Biochemist: The surface this antibody Fv covers is a mostly helical face of a DUF1476 domain-containing protein from Rhodospirillales, with some adjoining loop.

The target sequence is: MSNSFNDREKAFESKFSHDQETDFKINARRNKLLGLWAAGKLGLSDDEADAYAQEVVKADFEEVGHDDVVRKVLADFTEKGIDISKHLIETELLKLTAVAREQVVSKE

The starting design is: VH: QVQLLESGAELARPGASVKLSCKASGYDFTDHILQWVRQRPGQGLEWIGAIAPEYDAARYSQKFKGKATLTADTSSSTASMQLSSLASEDSAVYYCARDKSFMDYWGQGTSVTVSS VL: DIQMTQSPSSLSASLGGKVTITCKANQDTDNYLAWYQHKPGKGPRLLIYYASRLASGISSRFSGSGSGRDYSFSISNLEPEDAATYYCLQGLNNRFTFGGGTKLEIK

Backbone model:
Amino acid sequence: MSNSFNDREKAFESKFSHDQETDFKINARRNKLLGLWAAGKLGLSDDEADAYAQEVVKADFEEVGHDDVVRKVLADFTEKGIDISKHLIETELLKLTAVAREQVVSKE
Amino acid sequence: QVQLLESGAELARPGASVKLSCKASGYDFTDHILQWVRQRPGQGLEWIGAIAPEYDAARYSQKFKGKATLTADTSSSTASMQLSSLASEDSAVYYCARDKSFMDYWGQGTSVTVSS
Amino acid sequence: DIQMTQSPSSLSASLGGKVTITCKANQDTDNYLAWYQHKPGKGPRLLIYYASRLASGISSRFSGSGSGRDYSFSISNLEPEDAATYYCLQGLNNRFTFGGGTKLEIK
Repeated sequence: MSNSFNDREKAFESKFSHDQETDFKINARRNKLLGLWAAGKLGLSDDEADAYAQEVVKADFEEVGHDDVVRKVLADFTEKGIDISKHLIETELLKLTAVAREQVVSKE
Repeated sequence: QVQLLESGAELARPGASVKLSCKASGYDFTDHILQWVRQRPGQGLEWIGAIAPEYDAARYSQKFKGKATLTADTSSSTASMQLSSLASEDSAVYYCARDKSFMDYWGQGTSVTVSS
Repeated sequence: DIQMTQSPSSLSASLGGKVTITCKANQDTDNYLAWYQHKPGKGPRLLIYYASRLASGISSRFSGSGSGRDYSFSISNLEPEDAATYYCLQGLNNRFTFGGGTKLEIK
């Protein structure tokens, strides 16, 4: 009897060709959500919060993963004296990644 | 039917900037990535970057960081590319393309000519 | 970045014949590879995507194959309208690289 985990893993892999567009959207959505969360911690207003979230979205470049985004948010918190650790930002990012995935995939 | 309508030809001096536009119709603009590609005279195709219009989120080829800035306006279904600090090497035809799995629909191209 | 070497850079063939064009990557592209036809004054046209899948509305005279680093594209029963420049494109991890192109002339 074949291993059902291996069969499901192969099925997910066979769908990955269009998953790269979906991953782009998920990462963009996630970064916007993190930026809005961070803007709240920074005390920014509606328009300023949107502008800040866009800065966070634009910080994700070149590197695979999300180190650029975490680094930007941490630097901004540090500059304002906000005592939120890198680990807490990464934890929020993981939560928001799952939220972003659900939002992007459910539209499709 | 899907259409990407690009802005008209541009003439520019070295050092100037131009902004090219790409208006989408026939599909939901926020559903798919838009790609930008150029072709210099006598050369092959070069990838510039991509934008996710829903989030105004862009990624760039390393070569075009600092040269190209991609934006999207969902209210007008229009993607834009600003090319800055133009040089003769930037003279090319510039294309936008919709990415659904791969670049499946392309604009007609916008010619940019940089001359002194 | 992944580099693509496309061969040949040009070729000439007779009506009704068959041609084959190759692209070789310096890294595994995991079948994120497409083939495009480009004619002057028009935007490129997608022919083959994901290495071997025929794009919608494209004649089955066009075919693609390969995996890993080595990919091939063929046109059978050549028609006058097939005169164009052809490009491969790799797209792994949402970063794209075109091959150098192949100019096809029909005698």

How should I read the results?

Structural biologist: All structures and binding changes here are computed predictions, not laboratory measurements. Binder residues carry HC or LC for heavy or light chain, numbered sequentially along each chain; unlabelled residues are the target's. Initially, the heavy chain covers Glu21, Phe24, Lys25 and Ala28, while the light chain meets Phe16 and Gln20.

Biochemist: What does HC p.Asp56Gln + LC p.Arg53Gln do, in the second loop of each chain?

Structural biologist: No real change is predicted, so the starting design remains the current lead. HC Gln56 keeps the aspartate's backbone hydrogen bond to Gln54, and neither residue at LC 53 has a lasting contact.

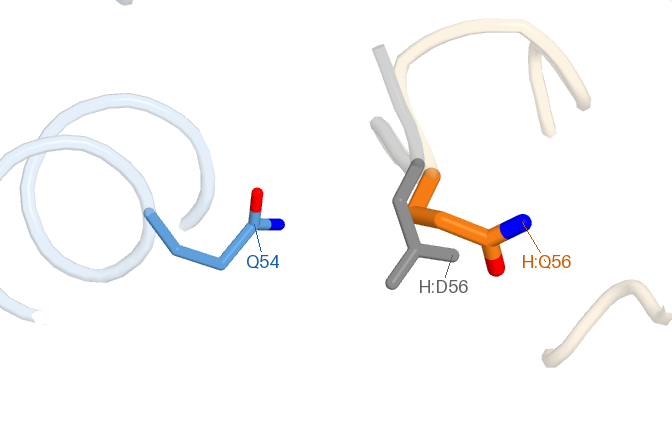
HC p.Asp56Gln beside Gln54, with the old side chain gray, the new one orange and target residues blue. Only one of the repeated predictions is pictured each time, with dashes for its possible hydrogen bonds; the discussion ignores those that don't recur across predictions.

Biochemist: And HC p.Ala58Val + p.Asp99Gln + p.Ser101Gly, spanning CDR-H2 and CDR-H3?

Structural biologist: That is a predicted gain, and becomes the current lead. HC Asp99 only grazed Glu21, whereas glutamine packs against it, plausibly because two negative charges no longer meet. HC Gly101 now brushes Glu21, and HC Val58 brushes Phe24 and Lys58 as well as Asp60. The salt bridge to Asp60 passes from HC Arg59 to HC Lys65. No single replacement can take the credit.

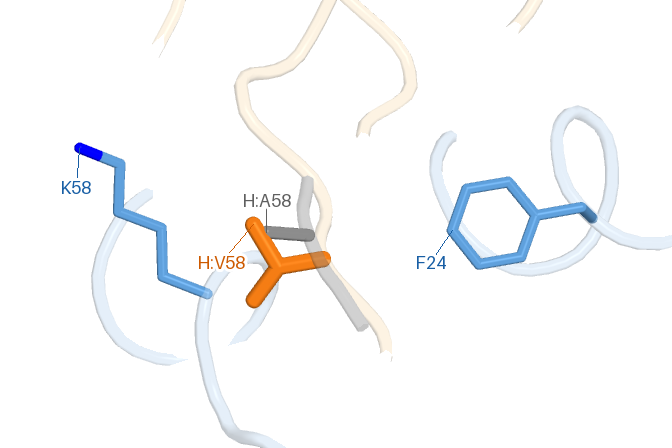
HC p.Ala58Val with Phe24 and Lys58.

Biochemist: What about LC p.Tyr50Leu, in CDR-L2?

Structural biologist: It is expected to make little difference and is not kept. Leucine rests on Phe16, where the current lead's tyrosine has no stable contact, but this hydrophobic pairing apparently adds little.

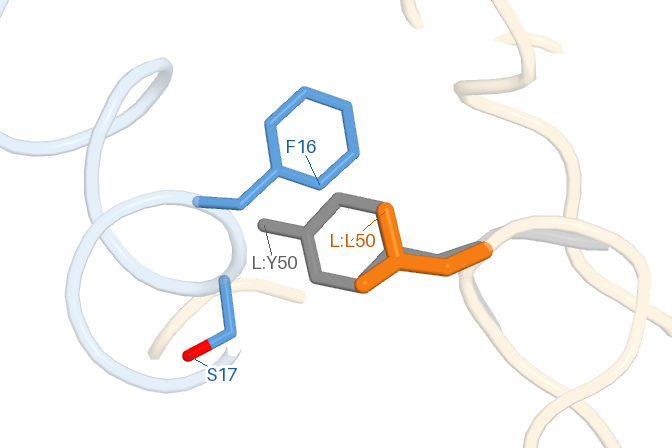
LC p.Tyr50Leu near Phe16 and Ser17, with the old binder overlaid on the new pose.

Biochemist: How does HC p.Ala52Arg + LC p.Asp30Leu + p.Asn93Lys fare, across CDR-H2, CDR-L1 and CDR-L3?

Structural biologist: It is expected to hurt badly and is dropped. Previously, HC Ala52 lay against Phe24, LC Asn93 made a backbone hydrogen bond to Gln20, and LC Asp30 had no regular partner. The variant cannot be placed reliably on the target, so crowding by the long, charged side chains is only a guess.

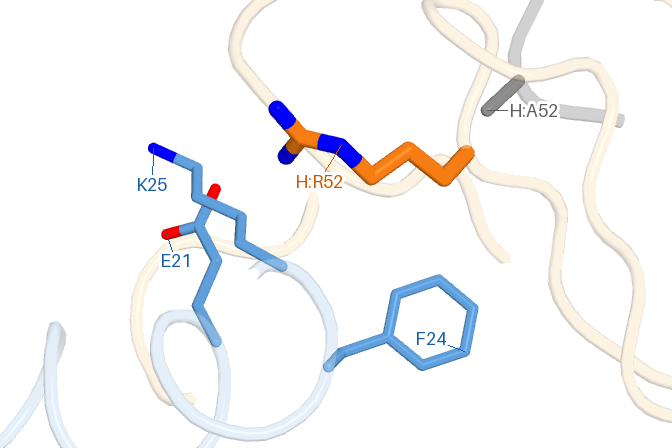
HC p.Ala52Arg with Glu21, Phe24 and Lys25.

Biochemist: And HC p.Ile33Phe + p.Tyr55Val, in CDR-H1 and CDR-H2?

Structural biologist: The prediction is about level, so the current lead stays. HC Phe33 extends its packing to Lys25 but loses the backbone hydrogen bond to Glu21. HC Val55 retains only Ala28, giving up the tyrosine's contacts with Arg29, Lys32 and Gln54. New contacts nearby, including a salt bridge from HC Glu54 to Lys25, may compensate.

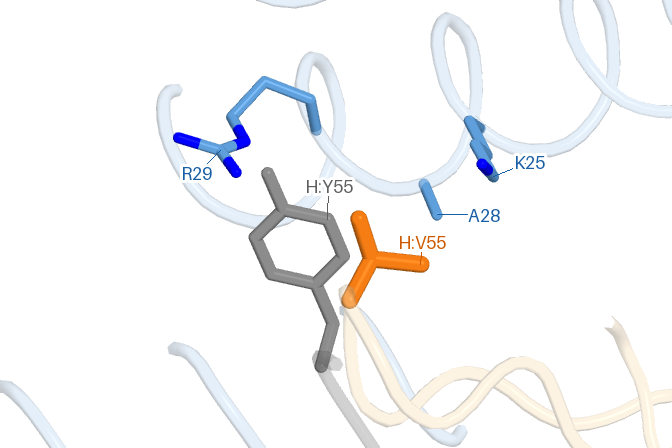
HC p.Tyr55Val near Lys25, Ala28 and Arg29, with the old binder overlaid on the new pose.

Biochemist: What happens with HC p.Ala52Val + LC p.Asn93Thr?

Structural biologist: Neither gain nor loss is predicted, and the pair is set aside. Valine adds Ala28 to the alanine's contact with Phe24, and threonine preserves the backbone bond to Gln20. Both modest side chains seem to fit.

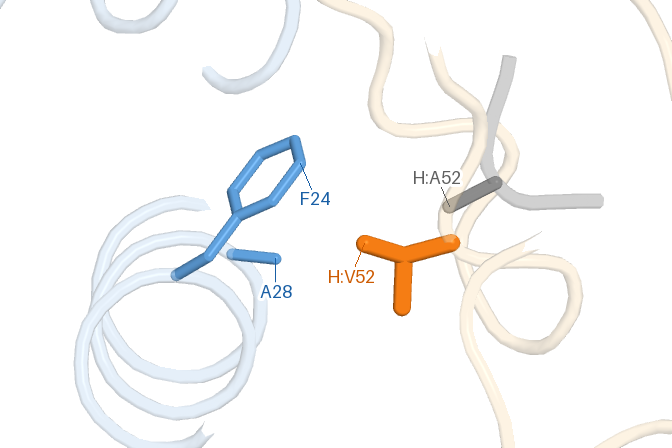
HC p.Ala52Val with Phe24 and Ala28.

Biochemist: How about HC p.Gly101Tyr + LC p.Gly91Asn + p.Asn94Asp, in the two CDR3 loops?

Structural biologist: A large predicted loss rules it out. In the current lead, HC Gly101 skims Glu21, LC Gly91 skims Gln20, and LC Asn94 forms a backbone hydrogen bond with Gln20. No dependable binding arrangement emerges for the variant. Filling the space at two glycines, or adding an acid near Glu21, could be responsible.

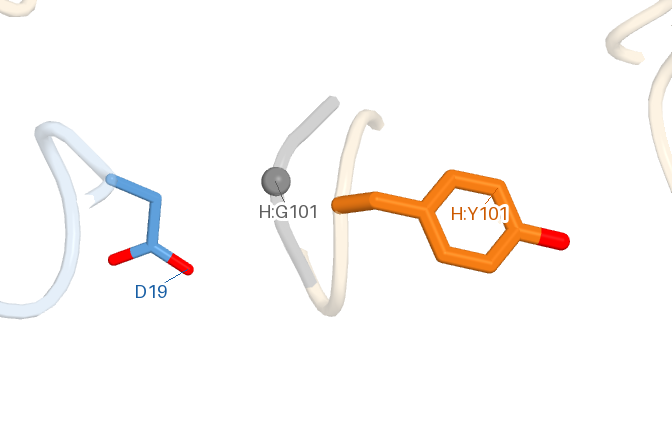
HC p.Gly101Tyr near Asp19, with the variant overlaid on the earlier design's pose.

Biochemist: What does LC p.Asn93Gly + p.Asn94Phe do to CDR-L3?

Structural biologist: This pair is expected to help and becomes the current lead. LC Gly93 keeps the backbone bond to Gln20, while LC Phe94 trades the asparagine's backbone bond for packing against Gln20, Glu21 and Phe24. An aromatic ring plausibly suits that partly hydrophobic patch, though the pair is not separated. The binder also shifts: HC Gly101 gains a backbone bond to Glu21, HC His32 releases Glu21, and HC Lys65 loses its salt bridge.

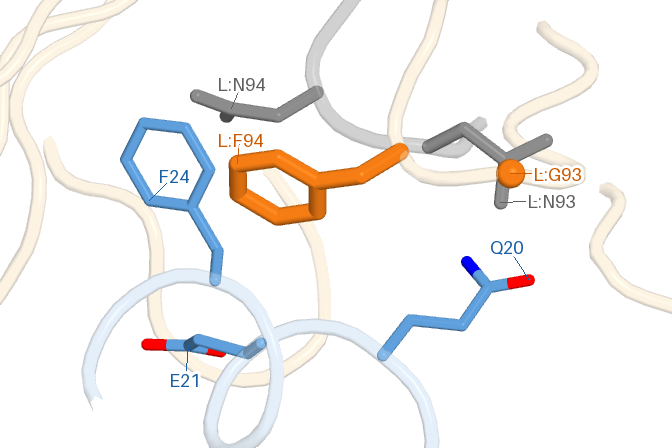
LC p.Asn93Gly + p.Asn94Phe with Gln20, Glu21 and Phe24.

Biochemist: And HC p.Tyr55Val + p.Asp56Gly, side by side in CDR-H2?

Structural biologist: The prediction is a gain, so both are carried forward. The tyrosine lay against Ala28 and Arg29; valine also reaches Lys32 and Val57 and takes over the backbone bond to Gln54 from HC 56, where glycine only brushes Val57 and Lys58. The same valine brought no gain alongside HC Phe33, so context seems to matter. Perhaps glycine lets the loop settle closer.

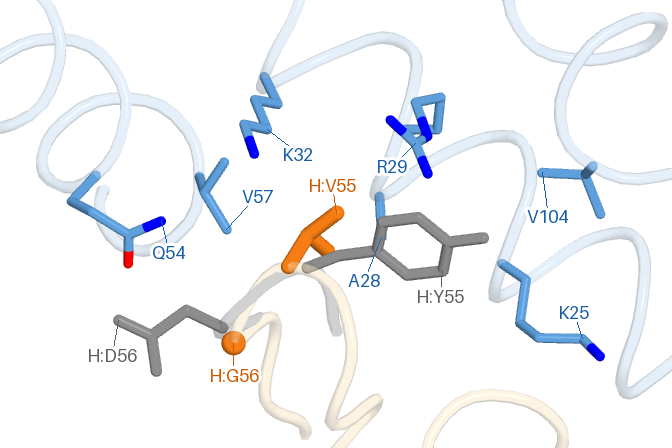
HC p.Tyr55Val + p.Asp56Gly amid Lys25, Ala28, Arg29, Lys32, Gln54, Val57 and Val104.

Biochemist: What about LC p.Arg53Trp alone?

Structural biologist: Predicted binding is essentially unchanged, and the arginine stays. It now lies against Phe12, whereas tryptophan merely grazes Glu9. That contact appears dispensable.

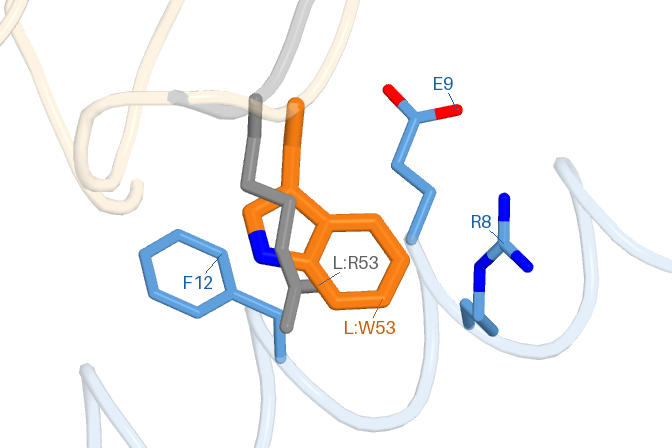
LC p.Arg53Trp with Arg8, Glu9 and Phe12.

Biochemist: And HC p.Arg59Ser + p.Lys100Thr + LC p.Arg53Ile, in CDR-H2, CDR-H3 and CDR-L2?

Structural biologist: Together they are expected to hurt, so none is kept. HC Ser59 still meets Phe24, and HC Thr100 grazes Glu21 as the lysine did. LC Ile53 loses Phe12, and LC Tyr49 loses Glu13. Removing three positive charges opposite several target acids may matter, but the contacts single out no cause.

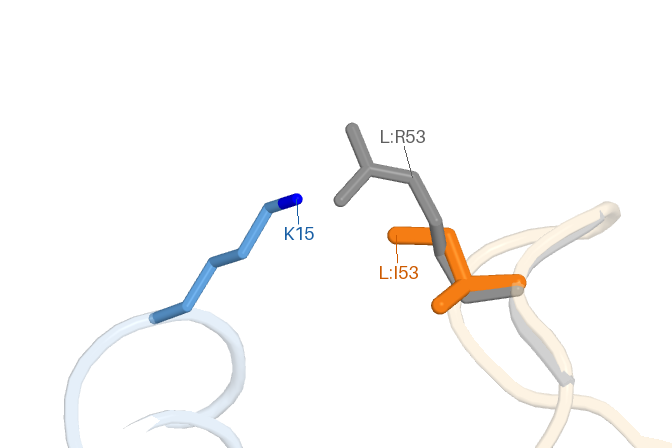
LC p.Arg53Ile near Lys15, with the old binder overlaid on the new pose.

Biochemist: What does HC p.Glu54Gly do, in CDR-H2?

Structural biologist: It gives a predicted loss, and the glutamate is retained. That side chain forms salt bridges with Arg29 and Lys107, while glycine holds no lasting contact. With just one replacement, this is good reason to infer that the charge pairing matters.

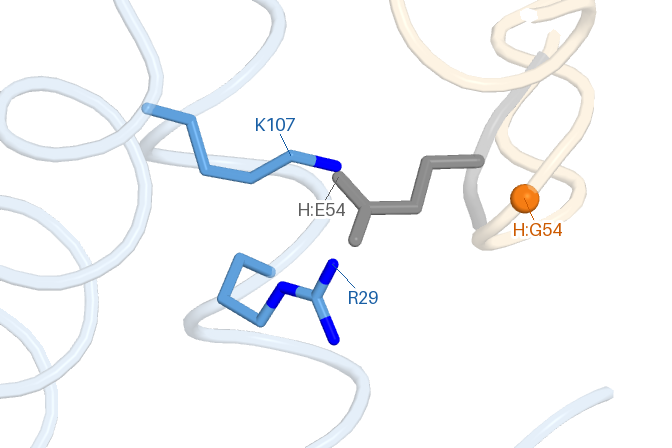
HC p.Glu54Gly with Arg29 and Lys107.

Biochemist: How does HC p.Ala52Ser + p.Phe102Glu fare, in CDR-H2 and CDR-H3?

Structural biologist: The predicted effect is neutral, leaving the current lead in place. Serine loosens the alanine's contact with Phe24, while HC Glu102 makes a hydrogen bond to Ser17 where phenylalanine had no steady partner. These may offset each other, or both may be minor.

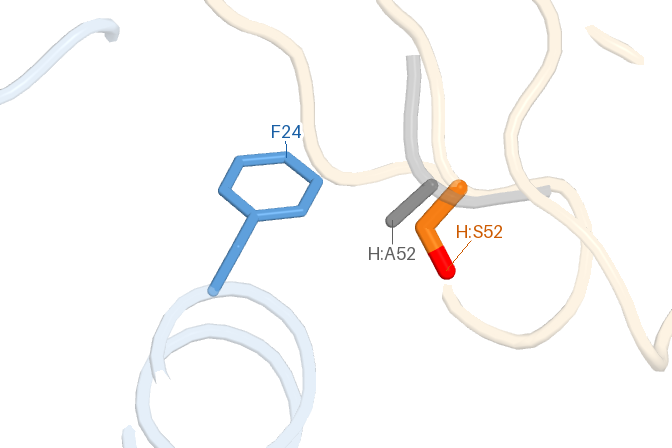
HC p.Ala52Ser beside Phe24.

Biochemist: And HC p.Ala52Leu?

Structural biologist: Leucine is expected to help, giving a new current lead. It packs against Lys25 instead of Phe24, which HC Ala57 now meets, and HC Gln99 gains packing and a hydrogen bond with Glu21. Leucine may reach the hydrocarbon stretch of Lys25 better than valine or serine can, without arginine's like charge, although those three all came with other replacements.

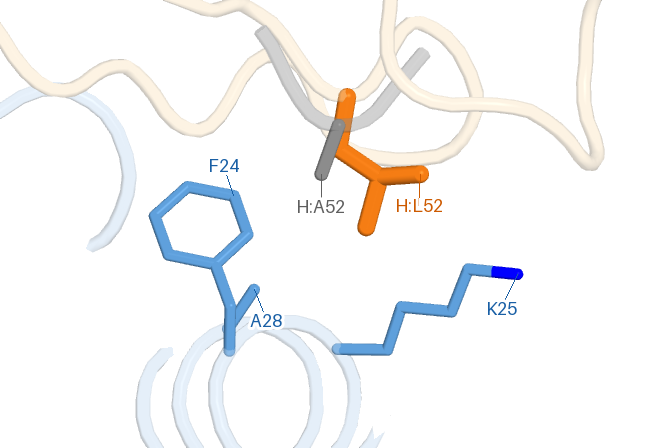
HC p.Ala52Leu with Phe24, Lys25 and Ala28.

Biochemist: What about HC p.Asp31Ile + p.Arg59Gly, in CDR-H1 and CDR-H2?

Structural biologist: A loss is predicted, and the pair is dropped. HC Ile31 preserves the backbone bond to Lys25, but HC Gly59 gives up the arginine's packing on Phe24. The HC Lys65 salt bridge to Asp60, present again in the current lead, disappears, as does the HC Gln99 bond to Glu21. Both variants replacing HC Arg59 lose ground, which suggests a role without isolating it.

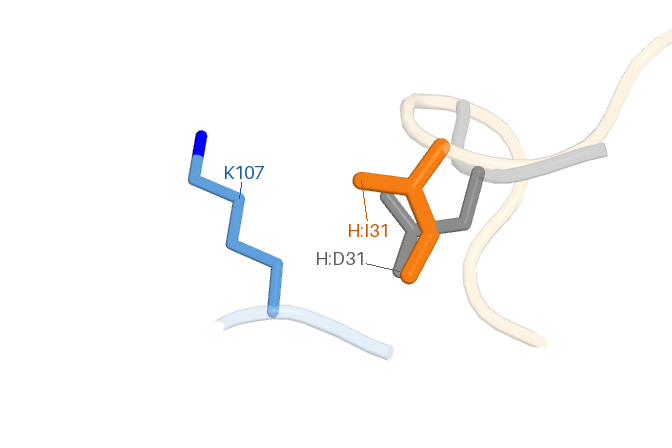
HC p.Asp31Ile near Lys107.

Biochemist: And LC p.Gly91Asp + p.Gly93Phe, in CDR-L3?

Structural biologist: These are expected to hurt severely and are not kept. LC Asp91 loses the glycine's light touch on Gln20, and LC Phe93 only grazes Gln20, without the backbone bond. The same HC Lys65 and HC Gln99 bonds break. This loop may have little room beside Gln20.

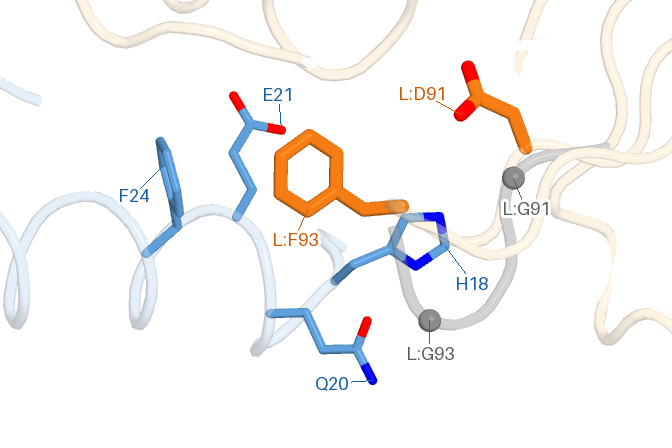
LC p.Gly91Asp + p.Gly93Phe near His18, Gln20, Glu21 and Phe24, with the old binder overlaid on the new pose.

Biochemist: Which design is best overall?

Structural biologist: The one carrying HC p.Ala52Leu + p.Tyr55Val + p.Asp56Gly + p.Ala58Val + p.Asp99Gln + p.Ser101Gly and LC p.Asn93Gly + p.Asn94Phe. It shows a large predicted gain over the start, with a confidently modelled interface.

Its sequence is: VH: QVQLLESGAELARPGASVKLSCKASGYDFTDHILQWVRQRPGQGLEWIGAILPEVGAVRYSQKFKGKATLTADTSSSTASMQLSSLASEDSAVYYCARQKGFMDYWGQGTSVTVSS VL: DIQMTQSPSSLSASLGGKVTITCKANQDTDNYLAWYQHKPGKGPRLLIYYASRLASGISSRFSGSGSGRDYSFSISNLEPEDAATYYCLQGLGFRFTFGGGTKLEIK

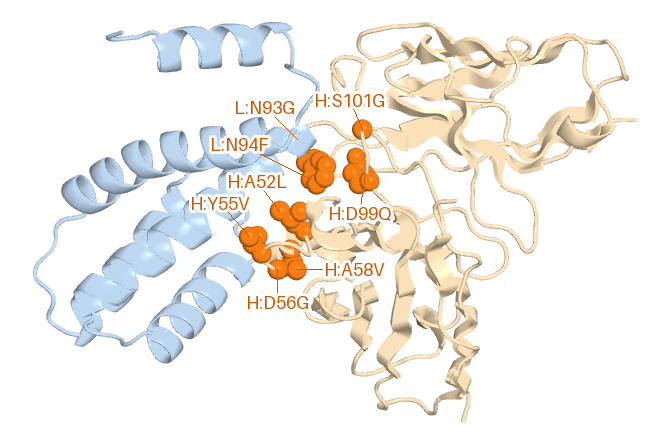
The final complex, with the target pale blue, the binder pale orange and side chains that differ from the start as orange spheres.

Biochemist: So what does this target want from a binder?

Structural biologist: The predictions favor hydrophobic cover along the helix bearing Phe24, Lys25 and Ala28: leucine at HC 52, an aromatic ring at LC 94, and valine at HC 55 beside glycine at HC 56, supported by HC Ile33, HC Ala57 and HC Arg59. Around that core, they favor an acid at HC 54 for Arg29 and Lys107, HC Lys65 opposite Asp60, and neutral, polar HC Gln99 at Glu21. Glycines at HC 101 and LC 93 suit the backbone bonds to Glu21 and Gln20.

The clearest thing to avoid is removing the HC 54 acid. With less certainty, since those replacements came in groups, the predictions also disfavor shortening HC Arg59, enlarging LC Gly91 or HC Gly101, and putting bulky side chains at LC 93. Replacements at LC 50 and LC 53 offer no predicted gain.